# A helical minibinder on a Thalassobaculum PAS domain

The binder covers a largely hydrophobic surface, formed by helices, strands and loops and edged with charged residues, on a PAS domain-containing protein from Thalassobaculum. All structures and effects here come from computed predictions, and none is measured.

Target sequence: MSSNRPDMPTDPDAASGITVPLEALVGSDAPRAMHDFVKYWIDKRGEAWMPAFGDIDPVDIPWALSRIYVVDVLPDGDFVYRLAGEAVAERYDRTLKGTRISDLFSDRSADLILERWRRVASGPSAYYSYTQHASIRGPSVTARRVMLPLGGDGRTADHLLGFAMFDEDERSQDQFSNGLITKDVRWSDLRR

Starting binder, 63 residues: MSKEEIKELLEEIKKEAEKLAKKGKLSEETAVKVYNAVIIVADWIGDEDKLKKSYKKLLDYFI

The two are predicted to dock like this:
Amino acid sequence: MSSNRPDMPTDPDAASGITVPLEALVGSDAPRAMHDFVKYWIDKRGEAWMPAFGDIDPVDIPWALSRIYVVDVLPDGDFVYRLAGEAVAERYDRTLKGTRISDLFSDRSADLILERWRRVASGPSAYYSYTQHASIRGPSVTARRVMLPLGGDGRTADHLLGFAMFDEDERSQDQFSNGLITKDVRWSDLRR
Amino acid sequence: MSKEEIKELLEEIKKEAEKLAKKGKLSEETAVKVYNAVIIVADWIGDEDKLKKSYKKLLDYFI
């Protein structure tokens, strides 16, 4: 029944994450678009901990729309996709809108994602990651992600706003890995 | 406005973008980008008048 993958615990957030000021959230080597996206969110939150969902106007950021996603924060601690840009959706090769995180991923992957996204919502915290999915066959995929809370009262998240950038490249002979490699994880405490 | 009415409006917008592309006023690649952006905005907003305004702004951006 089970795959032969190891069930060893992995905790990339605990091992590799650092806490940074919000203005340093995005890794310095990240594309300008990600820096601009986070700057937009920071501008919209003003003096609150986070902007409201309605403070974000999608037509103000047309350059970002293919790469964004929004999830609803559910009372049971799960999340459901409200929308996802085509660059995000094509990575999963399926319809995301209306899909719960717990239904989209394996139980183990879902637990890791849920733990991360709950910290974004309840800290509340801003999150940045740079990861690589290394494969023995096929192209390596790198991903940079930010996750940012949205809340109508400016303090309690009711949605999460994501922005993701993916790159594929041909890997060298050094690509001998069986999964996700975390290169950089950053958190910023949003309480003021 | 019902979700069915929004879907009909999205289909009309798609046909309009395709018509502009066939007239050479919009590349096919750009037409796809415009349509995808309109879908995201529709999922965000869900209001016919705002969607129509968003379409015009998105078209102007991509042209």

The binder's second helix lays Ile40, Val41 and Trp44 across this surface, while its third helix meets the target's Val59, Pro62 and Trp63. Each step is compared with the reference, the best design so far.

## The first helix

Step 1. A quick pass on E16D predicts much stronger binding. Neither glutamate nor the shorter aspartate has a steady contact with the target, so contacts do not explain the gain. The edit enters the reference.

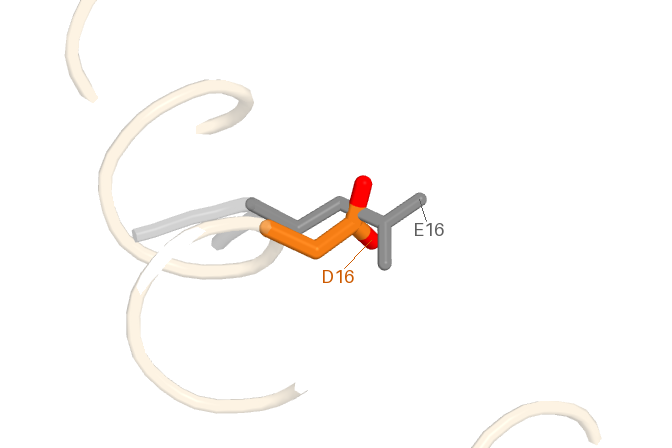
E16D, with no target residue near enough to draw; close-ups show old side chains in gray, new ones in orange and target residues in blue. Dashes in these pictures mark polar contacts in a single prediction; a bond that most other predictions lack is treated as absent in the text.

## The central hydrophobic patch

Step 2. If I40L, V41A and W44M are made, binding is expected to be far worse. In the reference, Ile40 rests on the target's Leu83, Ala84 and Gly85, and Val41 on Pro58. Trp44 spans the target's Phe53, Ile56, Pro58, Ile68, Val70 and Leu83. The variant has no reliable placement. Lost bulk may matter, but no edit is isolated.

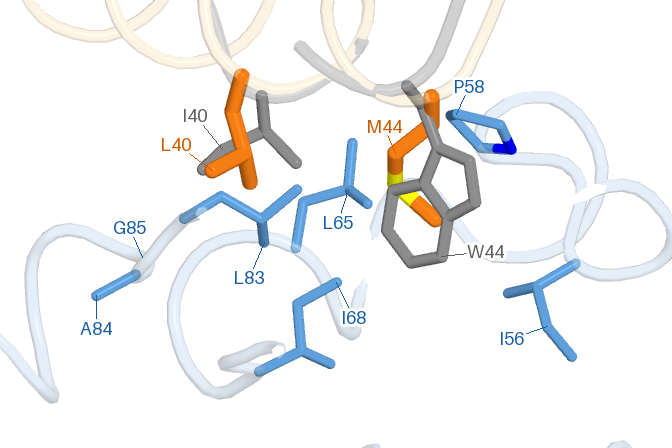
W44M and I40L beside the target's Ile56, Pro58, Ile68 and Leu83.

Step 3. With V41L, I45V and K57M, the binder likely falls far below the reference in predicted binding. The reference's Val41 and Ile45 meet the target's Pro58, and its Lys57 meets Val59. The replacements are all hydrophobic, yet the docking becomes uncertain, suggesting that greasiness alone is insufficient. The reference stays.

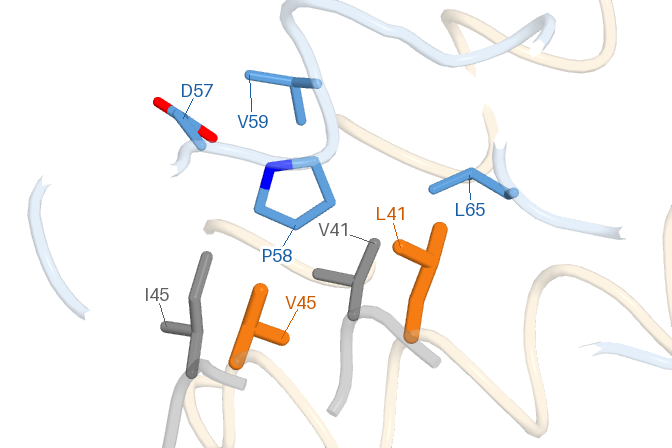
V41L and I45V near the target's Pro58, Val59 and Leu65.

Step 4. I40F, D43E and Y61W together seem to hurt predicted binding badly. Phe40 adds contacts with the target's Leu65 and Ile68, but Glu43 loses aspartate's salt bridge to Lys97 and hydrogen bond to the Arg82 backbone. Trp61 keeps the target's Trp63 but leaves Pro62, and the binder's Trp44 loses Val70. The losses plausibly outweigh the new packing, and the edits are dropped.

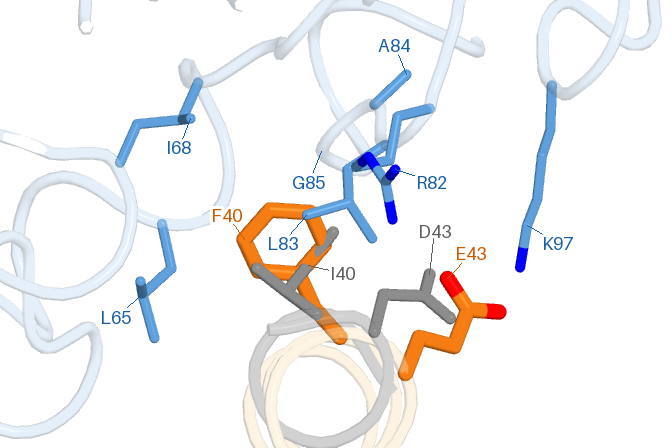
I40F and D43E with the target's Leu65, Ile68, Arg82 and Lys97.

Step 5. If W44Y is made alone, the binder is predicted to bind far worse. Tryptophan's broad contact, from the target's Phe53 to Leu83, gives way to an unresolved pose. The smaller ring may be insufficient in this sequence context. Trp44 stays.

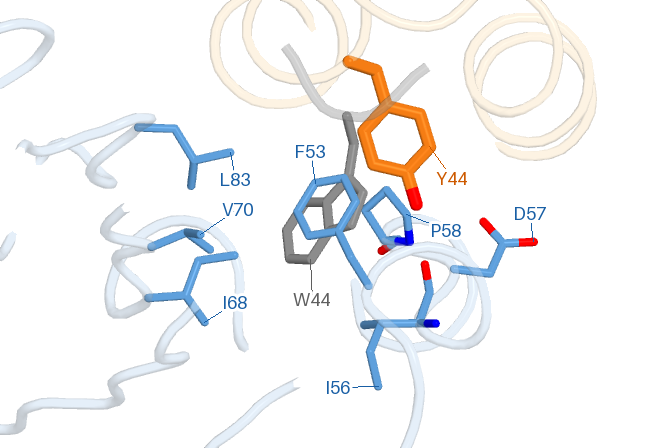
W44Y laid onto the earlier design's pose, among the target's Phe53, Ile56, Val70 and Leu83.

## The third helix

Step 6. With L58A, predicted binding drops far below the reference. Leu58 grazes the target's Val59, Pro62 and Leu65, whereas alanine brushes only Pro62, and the binder's Ile40 loses Ala84. New salt bridges, from binder Lys50 and Lys57 to target Asp57 and Asp60 respectively, apparently cannot compensate. Leucine is kept, perhaps filling more useful space than its light contacts imply.

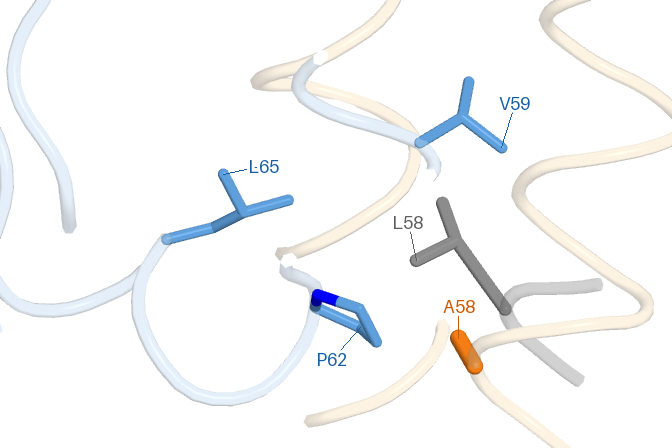
L58A facing the target's Val59, Pro62 and Leu65.

## Along the second helix

Step 7. A first look at I39K predicts better binding. Neither residue contacts the target steadily, but the binder's Leu58 now settles against Pro62. Lysine may suit a solvent-facing site better than isoleucine, making the benefit indirect. The edit is carried forward.

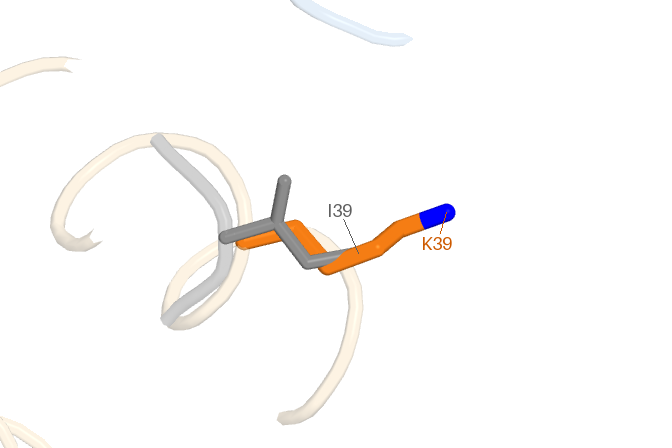
I39K, with no target residue close enough to draw.

Step 8. If I40V is made, the binder is expected to bind about equally well. The smaller side chain trades the target's Leu83, Ala84 and Gly85 for Leu65 and Ile68, while the binder's Ile45 gains contact with Pro58. The exchange looks even, and the reference keeps Ile40.

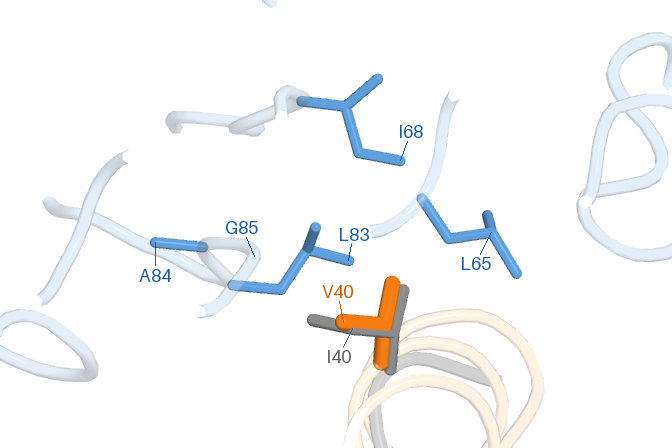
I40V among the target's Leu65, Ile68, Leu83, Ala84 and Gly85.

Step 9. With S2E, W44Y and I63A, the binder is predicted to bind better than the reference. Tyr44 keeps tryptophan's partners except Ile68, and its hydroxyl can account for a new hydrogen bond to the target's Phe53 backbone. The binder's Ile40 picks up Ile68, and Ile45 meets Pro58. Positions 2 and 63 have no steady contacts.

All three edits are adopted, with no individual credit. Since W44Y fares poorly in step 5, its effect seems to depend on context, which now includes Lys39 and both companion edits.

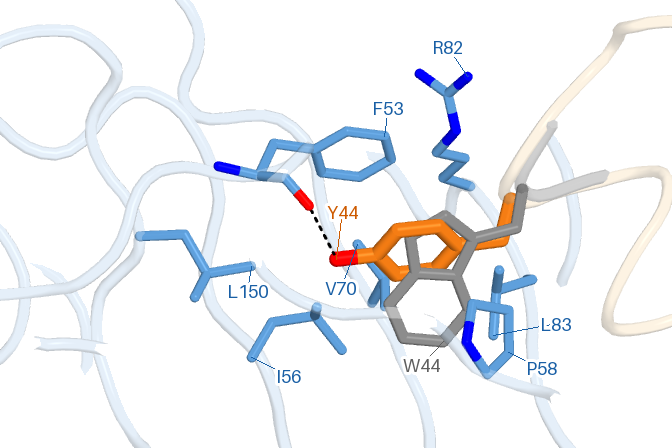
W44Y beside the target's Phe53, Ile56, Pro58, Val70 and Leu83.

Step 10. Y44R seems very harmful to predicted binding. Tyrosine supplies ring packing and the hydrogen bond to the target's Phe53, whereas arginine yields no dependable pose. A flexible, charged side chain probably suits this nonpolar site poorly. Tyr44 stays.

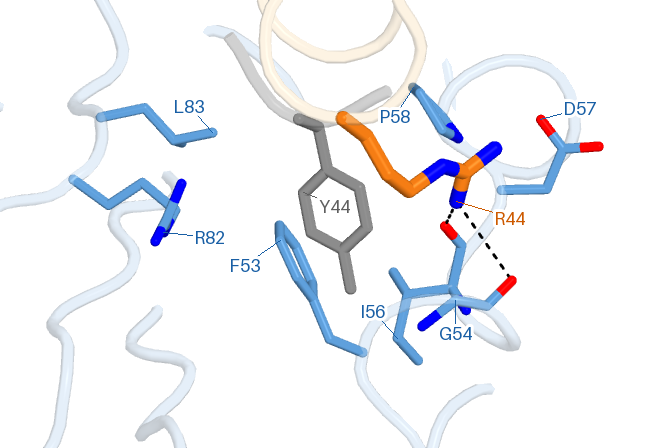
Y44R near the target's Phe53, Ile56, Pro58 and Leu83.

## The scaffold and the interface it supports

Step 11. If K25E, K33A, V38S and D60K are made, much weaker binding is expected. None of these binder positions contacts the target steadily in the reference, so contacts cannot explain why the pose becomes uncertain. Serine at position 38 might loosen the binder's own fold, but that is untested. The set is dropped.

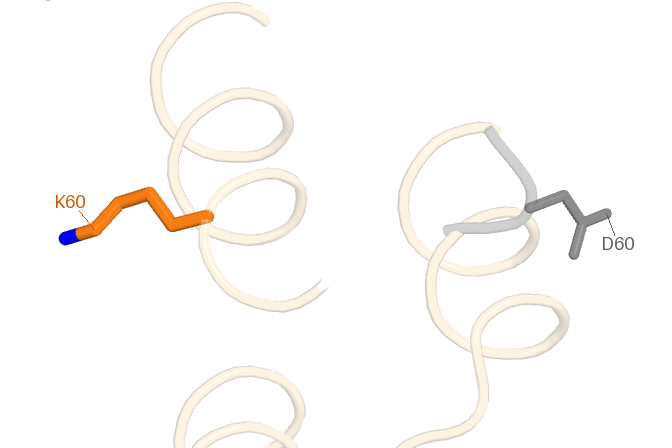
D60K laid onto the earlier design's pose, with no target residue near enough to draw.

Step 12. With V41S, I45V and F62Q, the predicted binding falls far short of the reference. Val41 lies against the target's Pro58 and Val59, Ile45 against Pro58, and Phe62 skims Pro62. No convincing complex emerges, possibly because smaller or polar residues cover this ridge poorly. The edits cannot be separated, and none is kept.

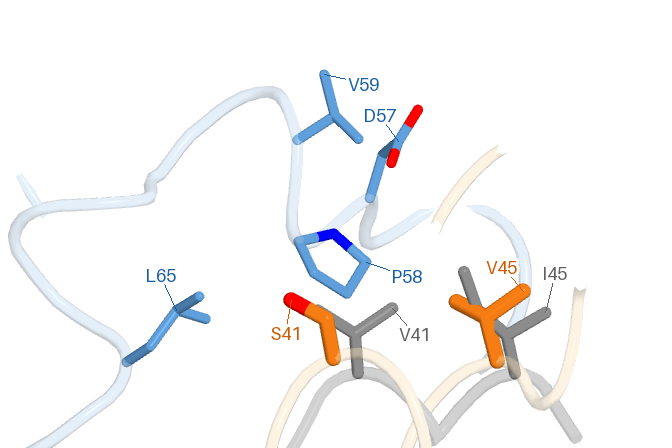
V41S and I45V near the target's Pro58, Val59 and Leu65.

Step 13. A pass on M1S, E28P, I40V and E48A predicts improved binding. Only position 40 contacts the target steadily, keeping Leu65 and Ile68 while releasing Leu83 and Gly85. The binder's Phe62 also settles onto Pro62. I40V alone looks neutral in step 8, so the other edits or the changed background may contribute. All four enter the reference.

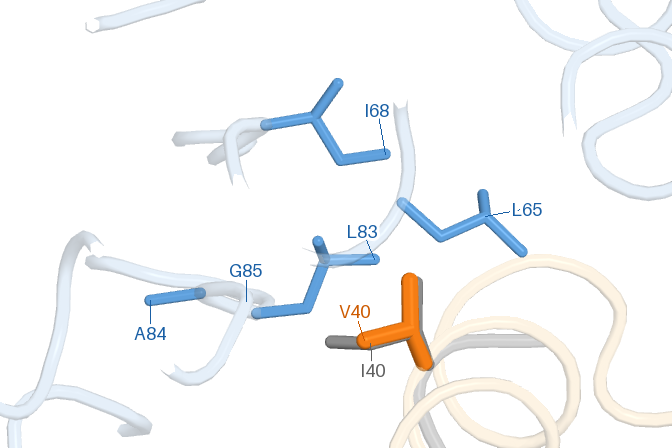
I40V with the target's Leu65, Ile68, Leu83 and Gly85.

Step 14. If K25E, P28A and S54A are made, modelled binding is about the same. Binder positions 25 and 28 lack steady contacts, and position 54 only brushes the target's Val59 as either serine or alanine. The result suggests that K25E alone does not account for step 11. The reference stands.

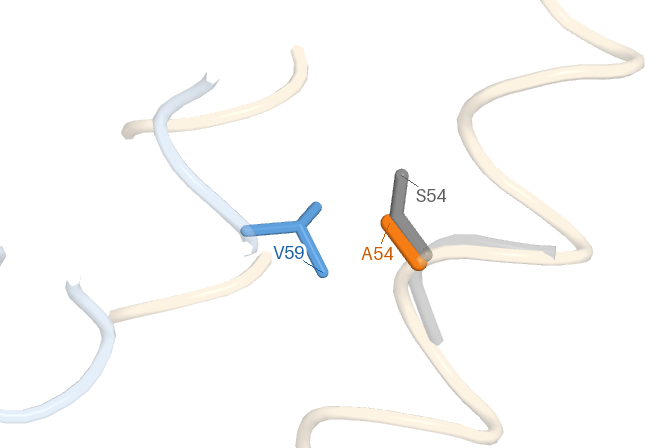
S54A beside the target's Val59.

## The edges of the contact surface

Step 15. With L58R, the binder is predicted to bind far less well than the reference. Arg58 retains contact with the target's Pro62 and adds a hydrogen bond to its backbone. However, binder Val41 loses Val59, and binder Asp43 loses its Arg82 hydrogen bond and its packing against Lys97. The long side chain may shift the whole binder, and leucine is retained.

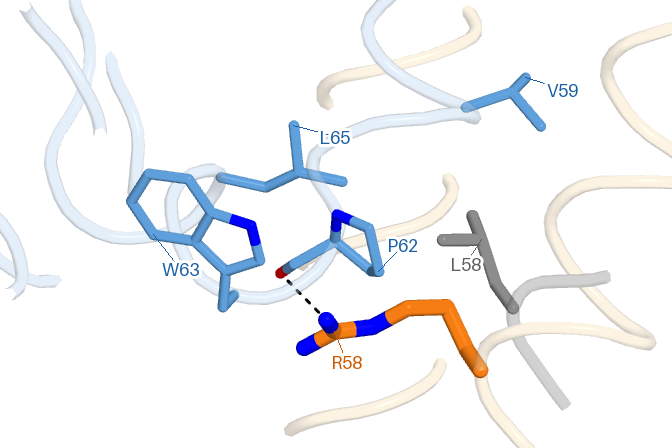
L58R against the target's Val59, Pro62, Trp63 and Leu65.

Step 16. A37N, V40I and D43L together seem to weaken predicted binding. Asn37 keeps the target's Leu65, while Ile40 keeps Ile68 and trades Leu65 for Gly85. Leu43 still meets the target's Leu83 and Lys97 but cannot supply the salt bridge, and the Arg82 hydrogen bond also disappears. Those polar losses are a plausible cause, though not isolated. The set is dropped.

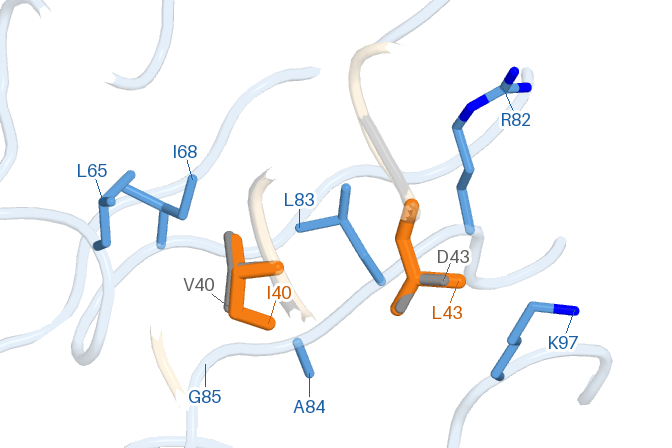
V40I and D43L near the target's Ile68, Arg82, Leu83 and Lys97.

Step 17. If I45T is made, the binder is expected to bind about as well. Isoleucine rests on the target's Pro58 and threonine merely grazes it, suggesting that this contact contributes little. The reference keeps Ile45.

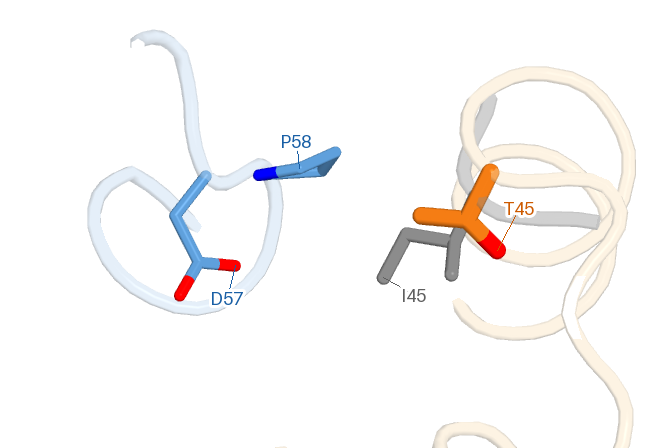
I45T beside the target's Asp57 and Pro58.

## What this surface asks of a binder

The best design comes from step 13 and carries M1S, S2E, E16D, E28P, I39K, I40V, W44Y, E48A and I63A. It has a confidently modelled interface and is predicted to bind far better than the start.

Final binder: SEKEEIKELLEEIKKDAEKLAKKGKLSPETAVKVYNAVKVVADYIGDADKLKKSYKKLLDYFA

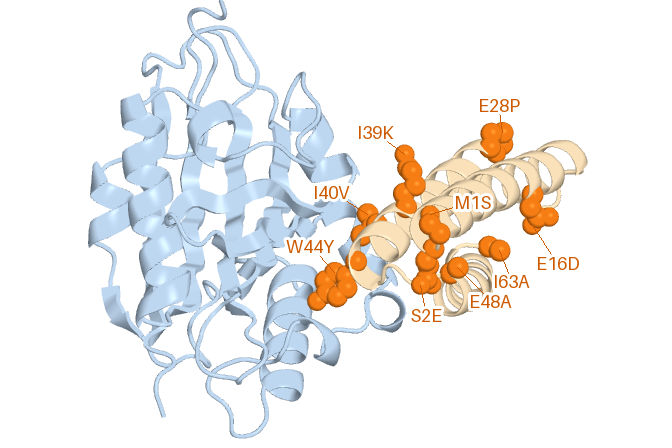
The final complex, with the target pale blue, the binder pale orange and side chains that differ from the start as orange spheres.

The predictions favor an aromatic residue at binder position 44, covering the target's Phe53, Ile56, Pro58, Val70 and Leu83. Tryptophan serves, as does tyrosine in a suitable context. They favor valine or isoleucine at position 40, near the target's Leu65 and Ile68. Binder Val41 and Leu58, joined by Tyr61 and Phe62, cover the target's ridge from Pro58 to Pro62. At the polar edge, the preferred designs keep Asp43 paired with the target's Lys97 and Arg82 backbone, although that position is never varied alone.

The predictions disfavor arginine at position 44, either alanine or arginine at 58, and the combinations that replace Val41 or Asp43. Positions 45 and 54 appear more tolerant. Binder Asp16 and Lys39 are favored without touching the target steadily, so the scaffold deserves attention too, and an added hydrogen bond or salt bridge is best judged against the contacts lost with it.